Nanobody substitutions at the surface of ArsD

The nanobody covered a helical face and the neighboring loops of ArsD, the arsenical resistance operon trans-acting repressor from Bacteroidota. The helices presented isoleucine, methionine and proline side chains among polar and acidic ones, while the loops offered a mixture of small, nonpolar and charged residues. All structures and outcomes were computed, and none came from a laboratory measurement.

Target sequence: MLDLKLDNRKIMKIYDSALCCPTGLCGVNIDPELMRIAIVVETLKRKGIPVVRYNLKDNPQVYIDTKVVNECLMKETADVLPIITLDDEVVLTKQYPSNAQIAEWLNVKEEELTVKK

Starting nanobody sequence: QVQLQESGGGLVQPGGSLRLSCAASGFTENTIFMSWVRQAPGEGREWVSTIIIETGYTLYADSVEGRFTIARDNVKNTLYLLMDSLKSDDTAVYYCARLDIIGKKKVFQYWGQGTQVTVSS

Residues were numbered sequentially along each chain, not by an antibody scheme. In the starting model, the binder's first two complementarity-determining loops, CDR1 and CDR2, lay with part of its framework against the helical face around target I64 and M74. CDR3 reached target A18, L56, K57 and A78. Each design carried one substitution and was compared with the working design, the best sequence up to that point.

The first design made I101->P in CDR3, where isoleucine had rested against target A18, L56 and K57. The substitution was computed to be unfavorable and was not kept. The variant could not be placed reliably on the target, so its contacts were unknown. Proline may have offered too little reach or bent the loop unsuitably.

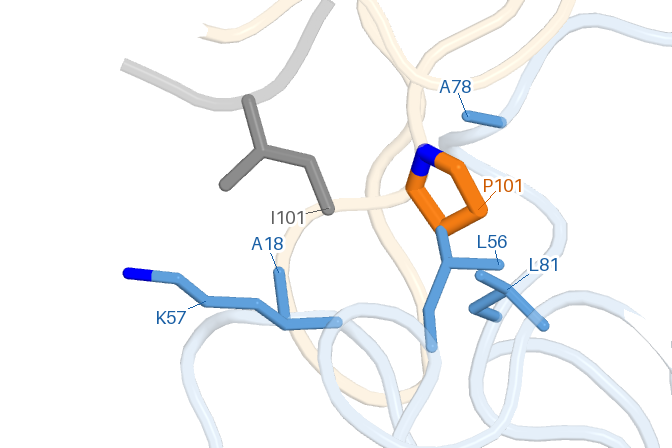
Binder I101->P, overlaid on the earlier pose near target A18, L56 and K57, with the old side chain gray, the new one orange and target residues blue. These views use one predicted model apiece and draw its polar contacts as dashes; the text counts only contacts that most of the models share.

In CDR2, T50->I replaced a threonine that touched target I64. This design was predicted to bind much more weakly, and threonine stayed. No dependable arrangement of the complex emerged. Isoleucine is larger and lacks the hydroxyl, so crowding or the loss of a polar group could have been responsible.

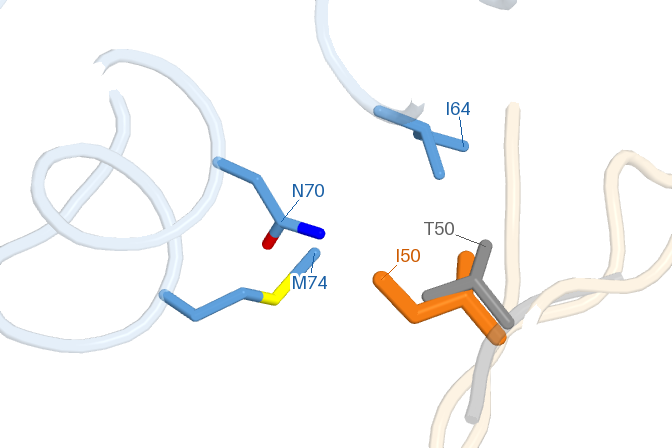
Binder T50->I beside target I64, N70 and M74.

F33->V shortened a CDR1 side chain whose ring lay against target I64 and M74. The change was computed to be strongly unfavorable and was dropped. The binder's position became uncertain, plausibly because valine could not span the two nonpolar residues as the ring had.

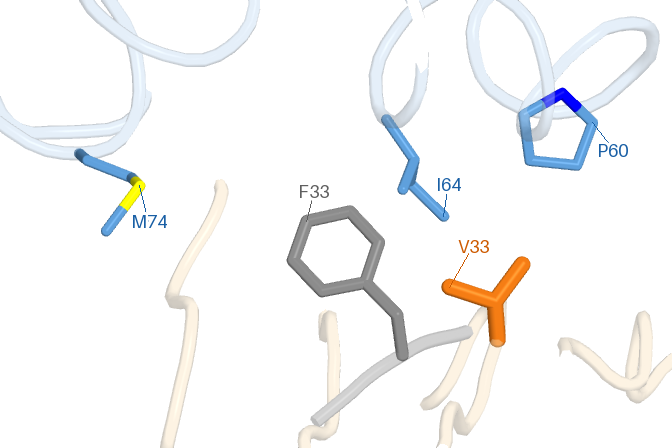
Binder F33->V with target P60, I64 and M74.

Y57->K exchanged a CDR2 tyrosine that contacted target Q61 and D65 and formed a hydrogen bond with the latter. The variant was predicted to bind much more tightly and became the working design. Lysine retained the contact with target Q61, while binder W47 gained target I64 and binder I52 shifted from target Q61 to P60. A positive charge may have suited the area around the acidic target D65, although no salt bridge was seen. The flexible chain may also have let its neighbors settle.

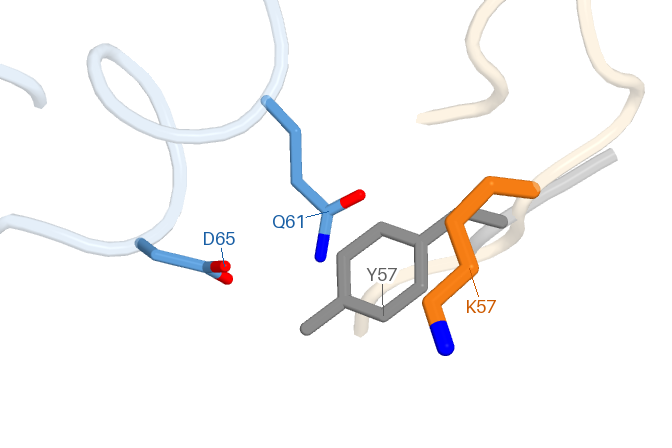
Binder Y57->K near target Q61 and D65.

With that lysine in place, T50->L again altered the threonine next to target I64. Predicted binding was much weaker, and the substitution was discarded. The model gave no trustworthy placement. Since leucine and isoleucine both fared badly despite their different branching, size or lost polarity seemed a likelier cause than shape.

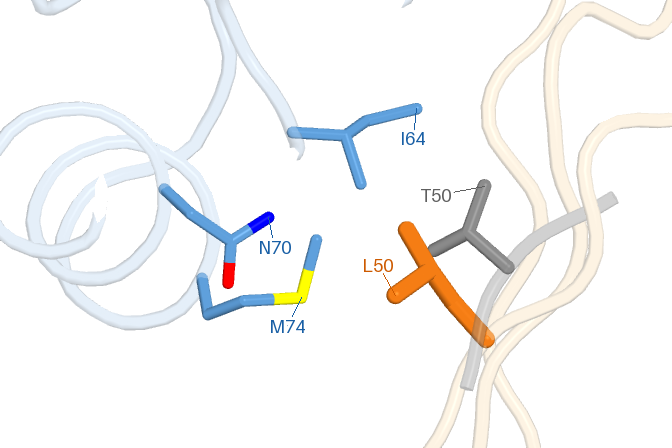
Binder T50->L alongside target I64, N70 and M74.

Q109->V removed a CDR3 glutamine that, in the working design, formed hydrogen bonds with the backbone of target L73 and A78. It was computed to be highly unfavorable and was not carried forward. New contacts could not be assigned with confidence. Valine's side chain cannot make those bonds, and its short, branched shape may have supplied nothing in their place.

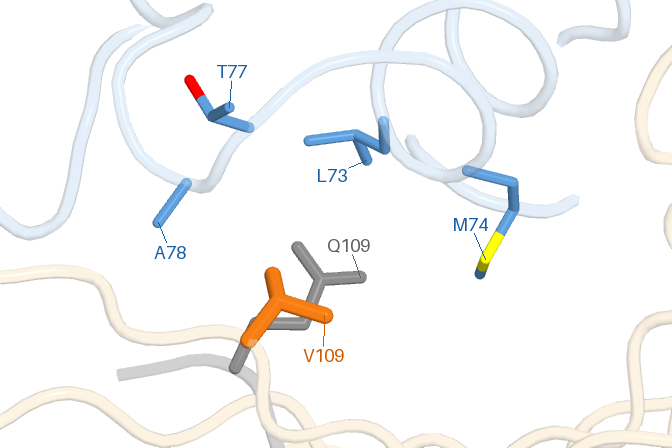
Binder Q109->V with target L73, M74, T77 and A78.

Nearby, V107->P changed a CDR3 valine in contact with target L56 and A78. Predicted binding was essentially unchanged, so valine remained. Proline touched the same two residues, suggesting that either compact nonpolar side chain could fill this spot.

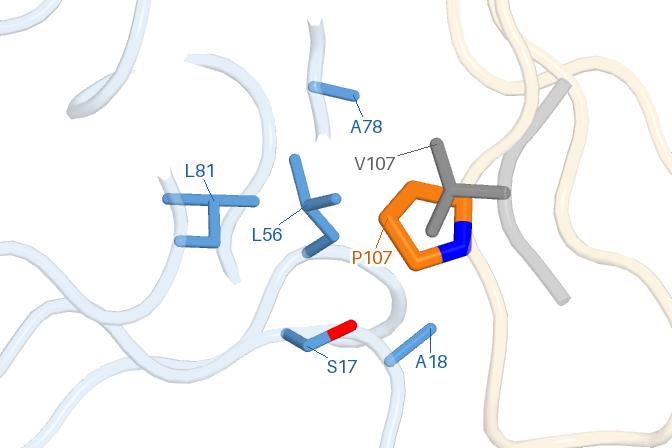
Binder V107->P among target A18, L56, A78 and L81.

L59->N put an amide in place of a CDR2 leucine that leaned on target Q61 and I64. The design was predicted to bind more weakly and was set aside. Asparagine only grazed target I64 and D65, and binder W47 lost its contact with target I64. Thinner nonpolar cover over that isoleucine was the likely cost.

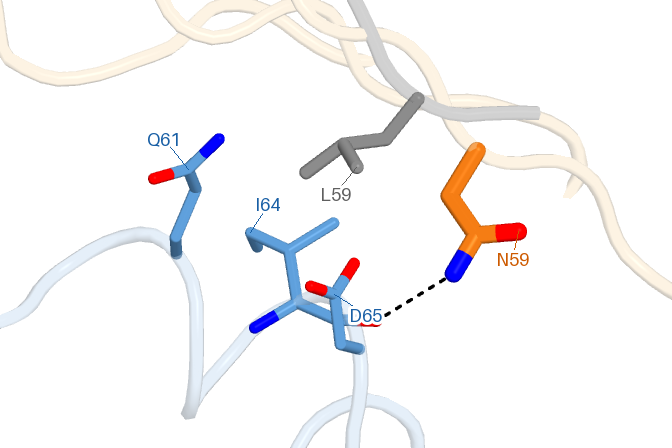
Binder L59->N next to target Q61, I64 and D65.

Q109->M revisited the glutamine bonded to the backbone of target L73 and A78. This substitution was computed to be favorable and joined Y57->K in the working design. Methionine lay against target L73 without the hydrogen bonds, so those bonds appeared dispensable. Taken with the valine result, this suggested a preference for a long, unbranched side chain.

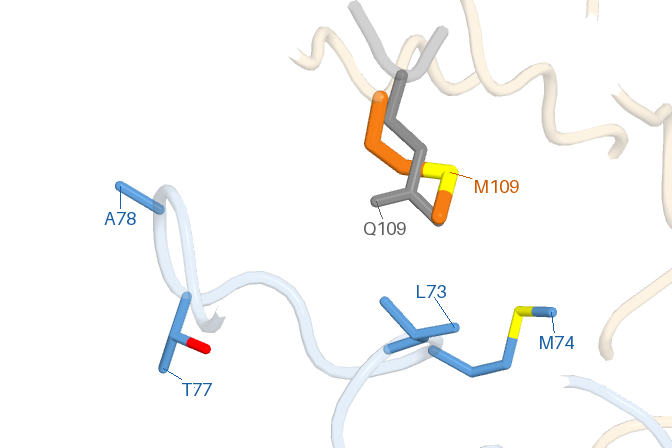
Binder Q109->M beside target L73, M74, T77 and A78.

K105->M took the charge from a CDR3 position that formed a salt bridge with target D31. The computed effect was neutral, and lysine was retained. Methionine made only glancing contact with target S17 and A18. The salt bridge apparently contributed little on balance, as is common when water competes for the charges.

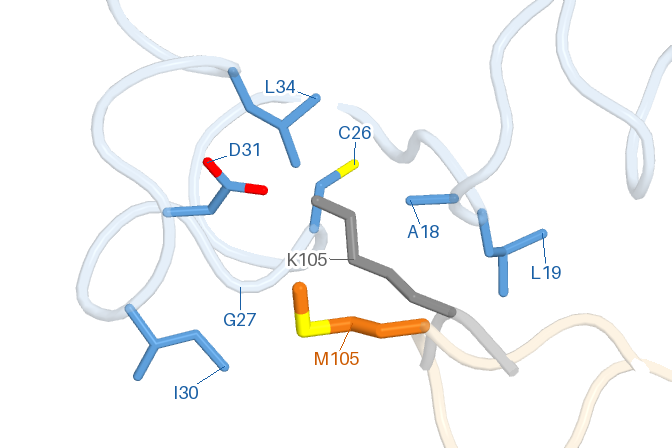
Binder K105->M near target A18, L19 and D31.

One position earlier in CDR3, K104->S replaced a lysine that touched target G27 and formed a hydrogen bond with the backbone of target C26. The variant was predicted to bind about as tightly as the working design and was not adopted. Serine met target C20 instead, so one modest contact may have substituted for the others.

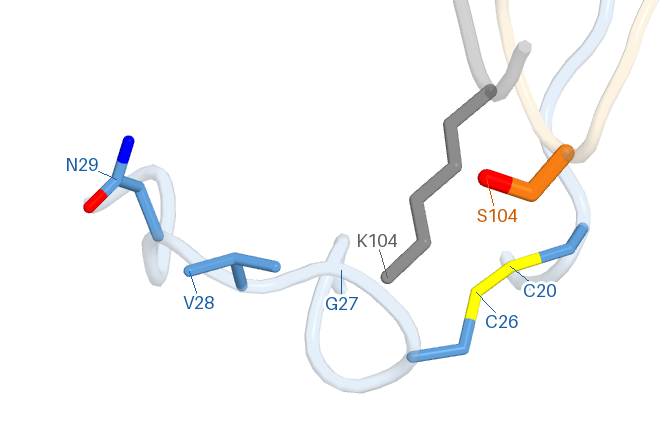
Binder K104->S with target C20, C26 and G27.

K104->P altered the same lysine, with its contacts to target C26 and G27. Tighter binding was predicted, and proline entered the working design. Its backbone formed a hydrogen bond with the backbone of target C20. Binder I32 gained target L56, whereas binder I101 lost that residue and binder M109 lost target L73. Because removing lysine had made no difference with serine, the benefit probably came from proline holding the loop in a suitable shape.

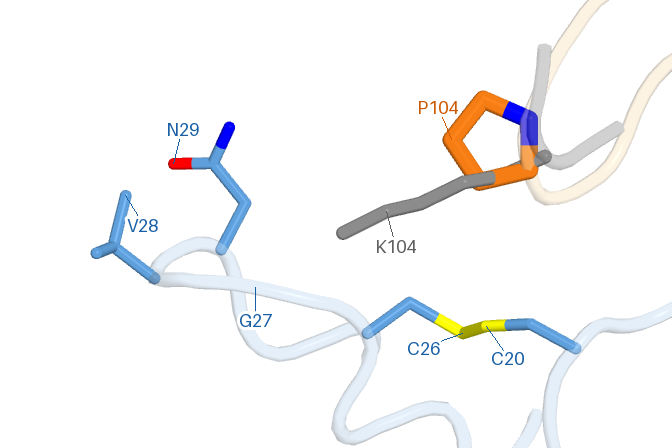
Binder K104->P beside target C20, C26 and G27.

F33->G removed the CDR1 ring that still bridged target I64 and M74. The result was computed to be strongly unfavorable, and phenylalanine was kept. The complex could not be modelled with confidence. As with valine, lost nonpolar bulk was a likely cause, and glycine may also have loosened the backbone.

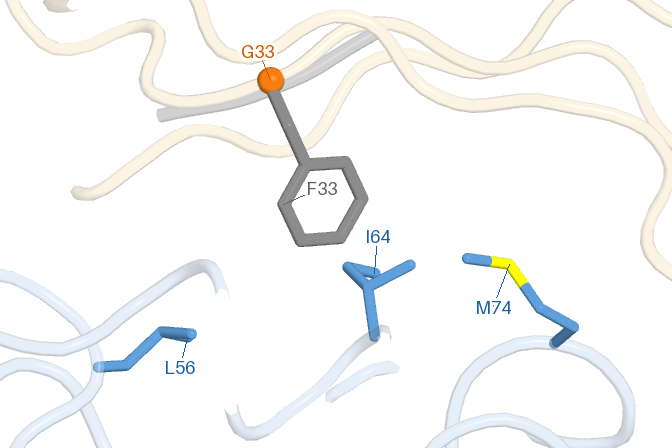
Binder F33->G, overlaid on the earlier pose, with target L56, I64 and M74.

S35->F enlarged a CDR1 serine that by then only brushed target M74. This design was predicted to bind far more weakly, so serine stayed. The new ring reached target M74, but binder F33, V37 and W111 all lost contact with that methionine, and binder F33 picked up target L56 and P60. One bulky residue seemed to have displaced several that already fitted.

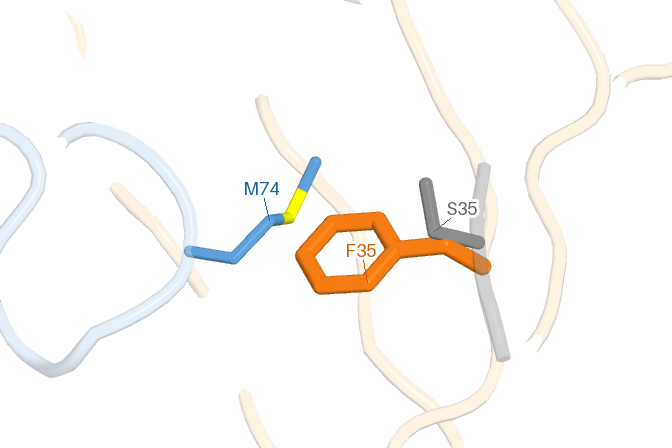
Binder S35->F next to target M74.

K57->I replaced the binder's CDR2 lysine, which lay against target Q61. The substitution was computed to be unfavorable, leaving lysine in place. Isoleucine also touched target Q61, and binder M109 regained target L73, so the contacts did not explain the result. A preference for positive charge or flexibility would fit lysine's advantage over both isoleucine and tyrosine.

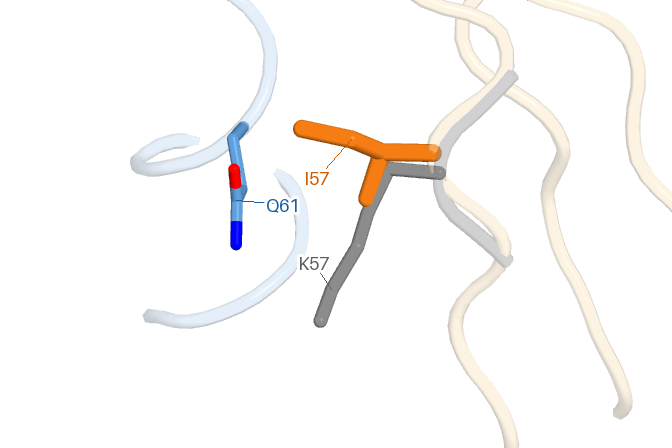
Binder K57->I beside target Q61.

K105->N changed the CDR3 lysine that now touched target L19, formed a salt bridge with target D31 and made a hydrogen bond through its own backbone to target S17. Predicted binding stayed about the same, and the working design was unchanged. Asparagine kept the contact with target L19 and formed a hydrogen bond with the backbone of target C20. As with methionine, the charge appeared unnecessary.

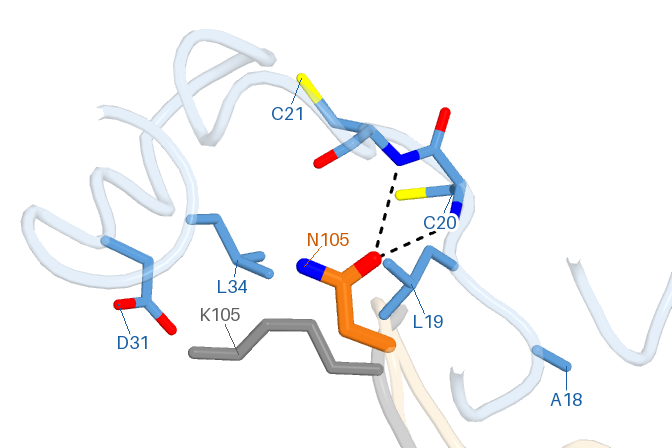
Binder K105->N among target L19, C20 and D31.

The best design overall combined Y57->K, Q109->M and K104->P. It was predicted to bind much more tightly than the starting nanobody, and its interface was modelled with confidence.

Final nanobody sequence: QVQLQESGGGLVQPGGSLRLSCAASGFTENTIFMSWVRQAPGEGREWVSTIIIETGKTLYADSVEGRFTIARDNVKNTLYLLMDSLKSDDTAVYYCARLDIIGPKKVFMYWGQGTQVTVSS

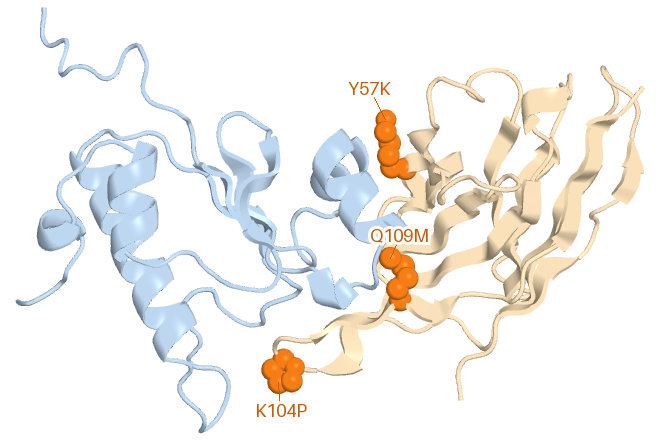
The whole final complex, with the target pale blue, the binder pale orange and the side chains that differ from the start as orange spheres.

Overall, the predictions favored close nonpolar cover over target I64 and M74, supplied by binder F33, T50 and L59 with framework residues V37, W47 and W111. Within that patch of the binder, they preferred an aromatic ring at 33, leucine over a polar amide at 59, and small hydroxyl-bearing residues at 35 and 50. Beside target Q61, a flexible, positively charged lysine was the best residue tried at binder position 57. In CDR3, they favored isoleucine at 101, proline at 104 next to target C20, and a long, unbranched methionine at 109, although its contact with target L73 did not persist in the final model. Binder position 105 tolerated uncharged residues, and 107 accepted valine or proline. The binder changes to avoid, according to the predictions, were shrinking 33, adding nonpolar bulk at 35 or 50, and placing asparagine at 59, proline at 101 or valine at 109.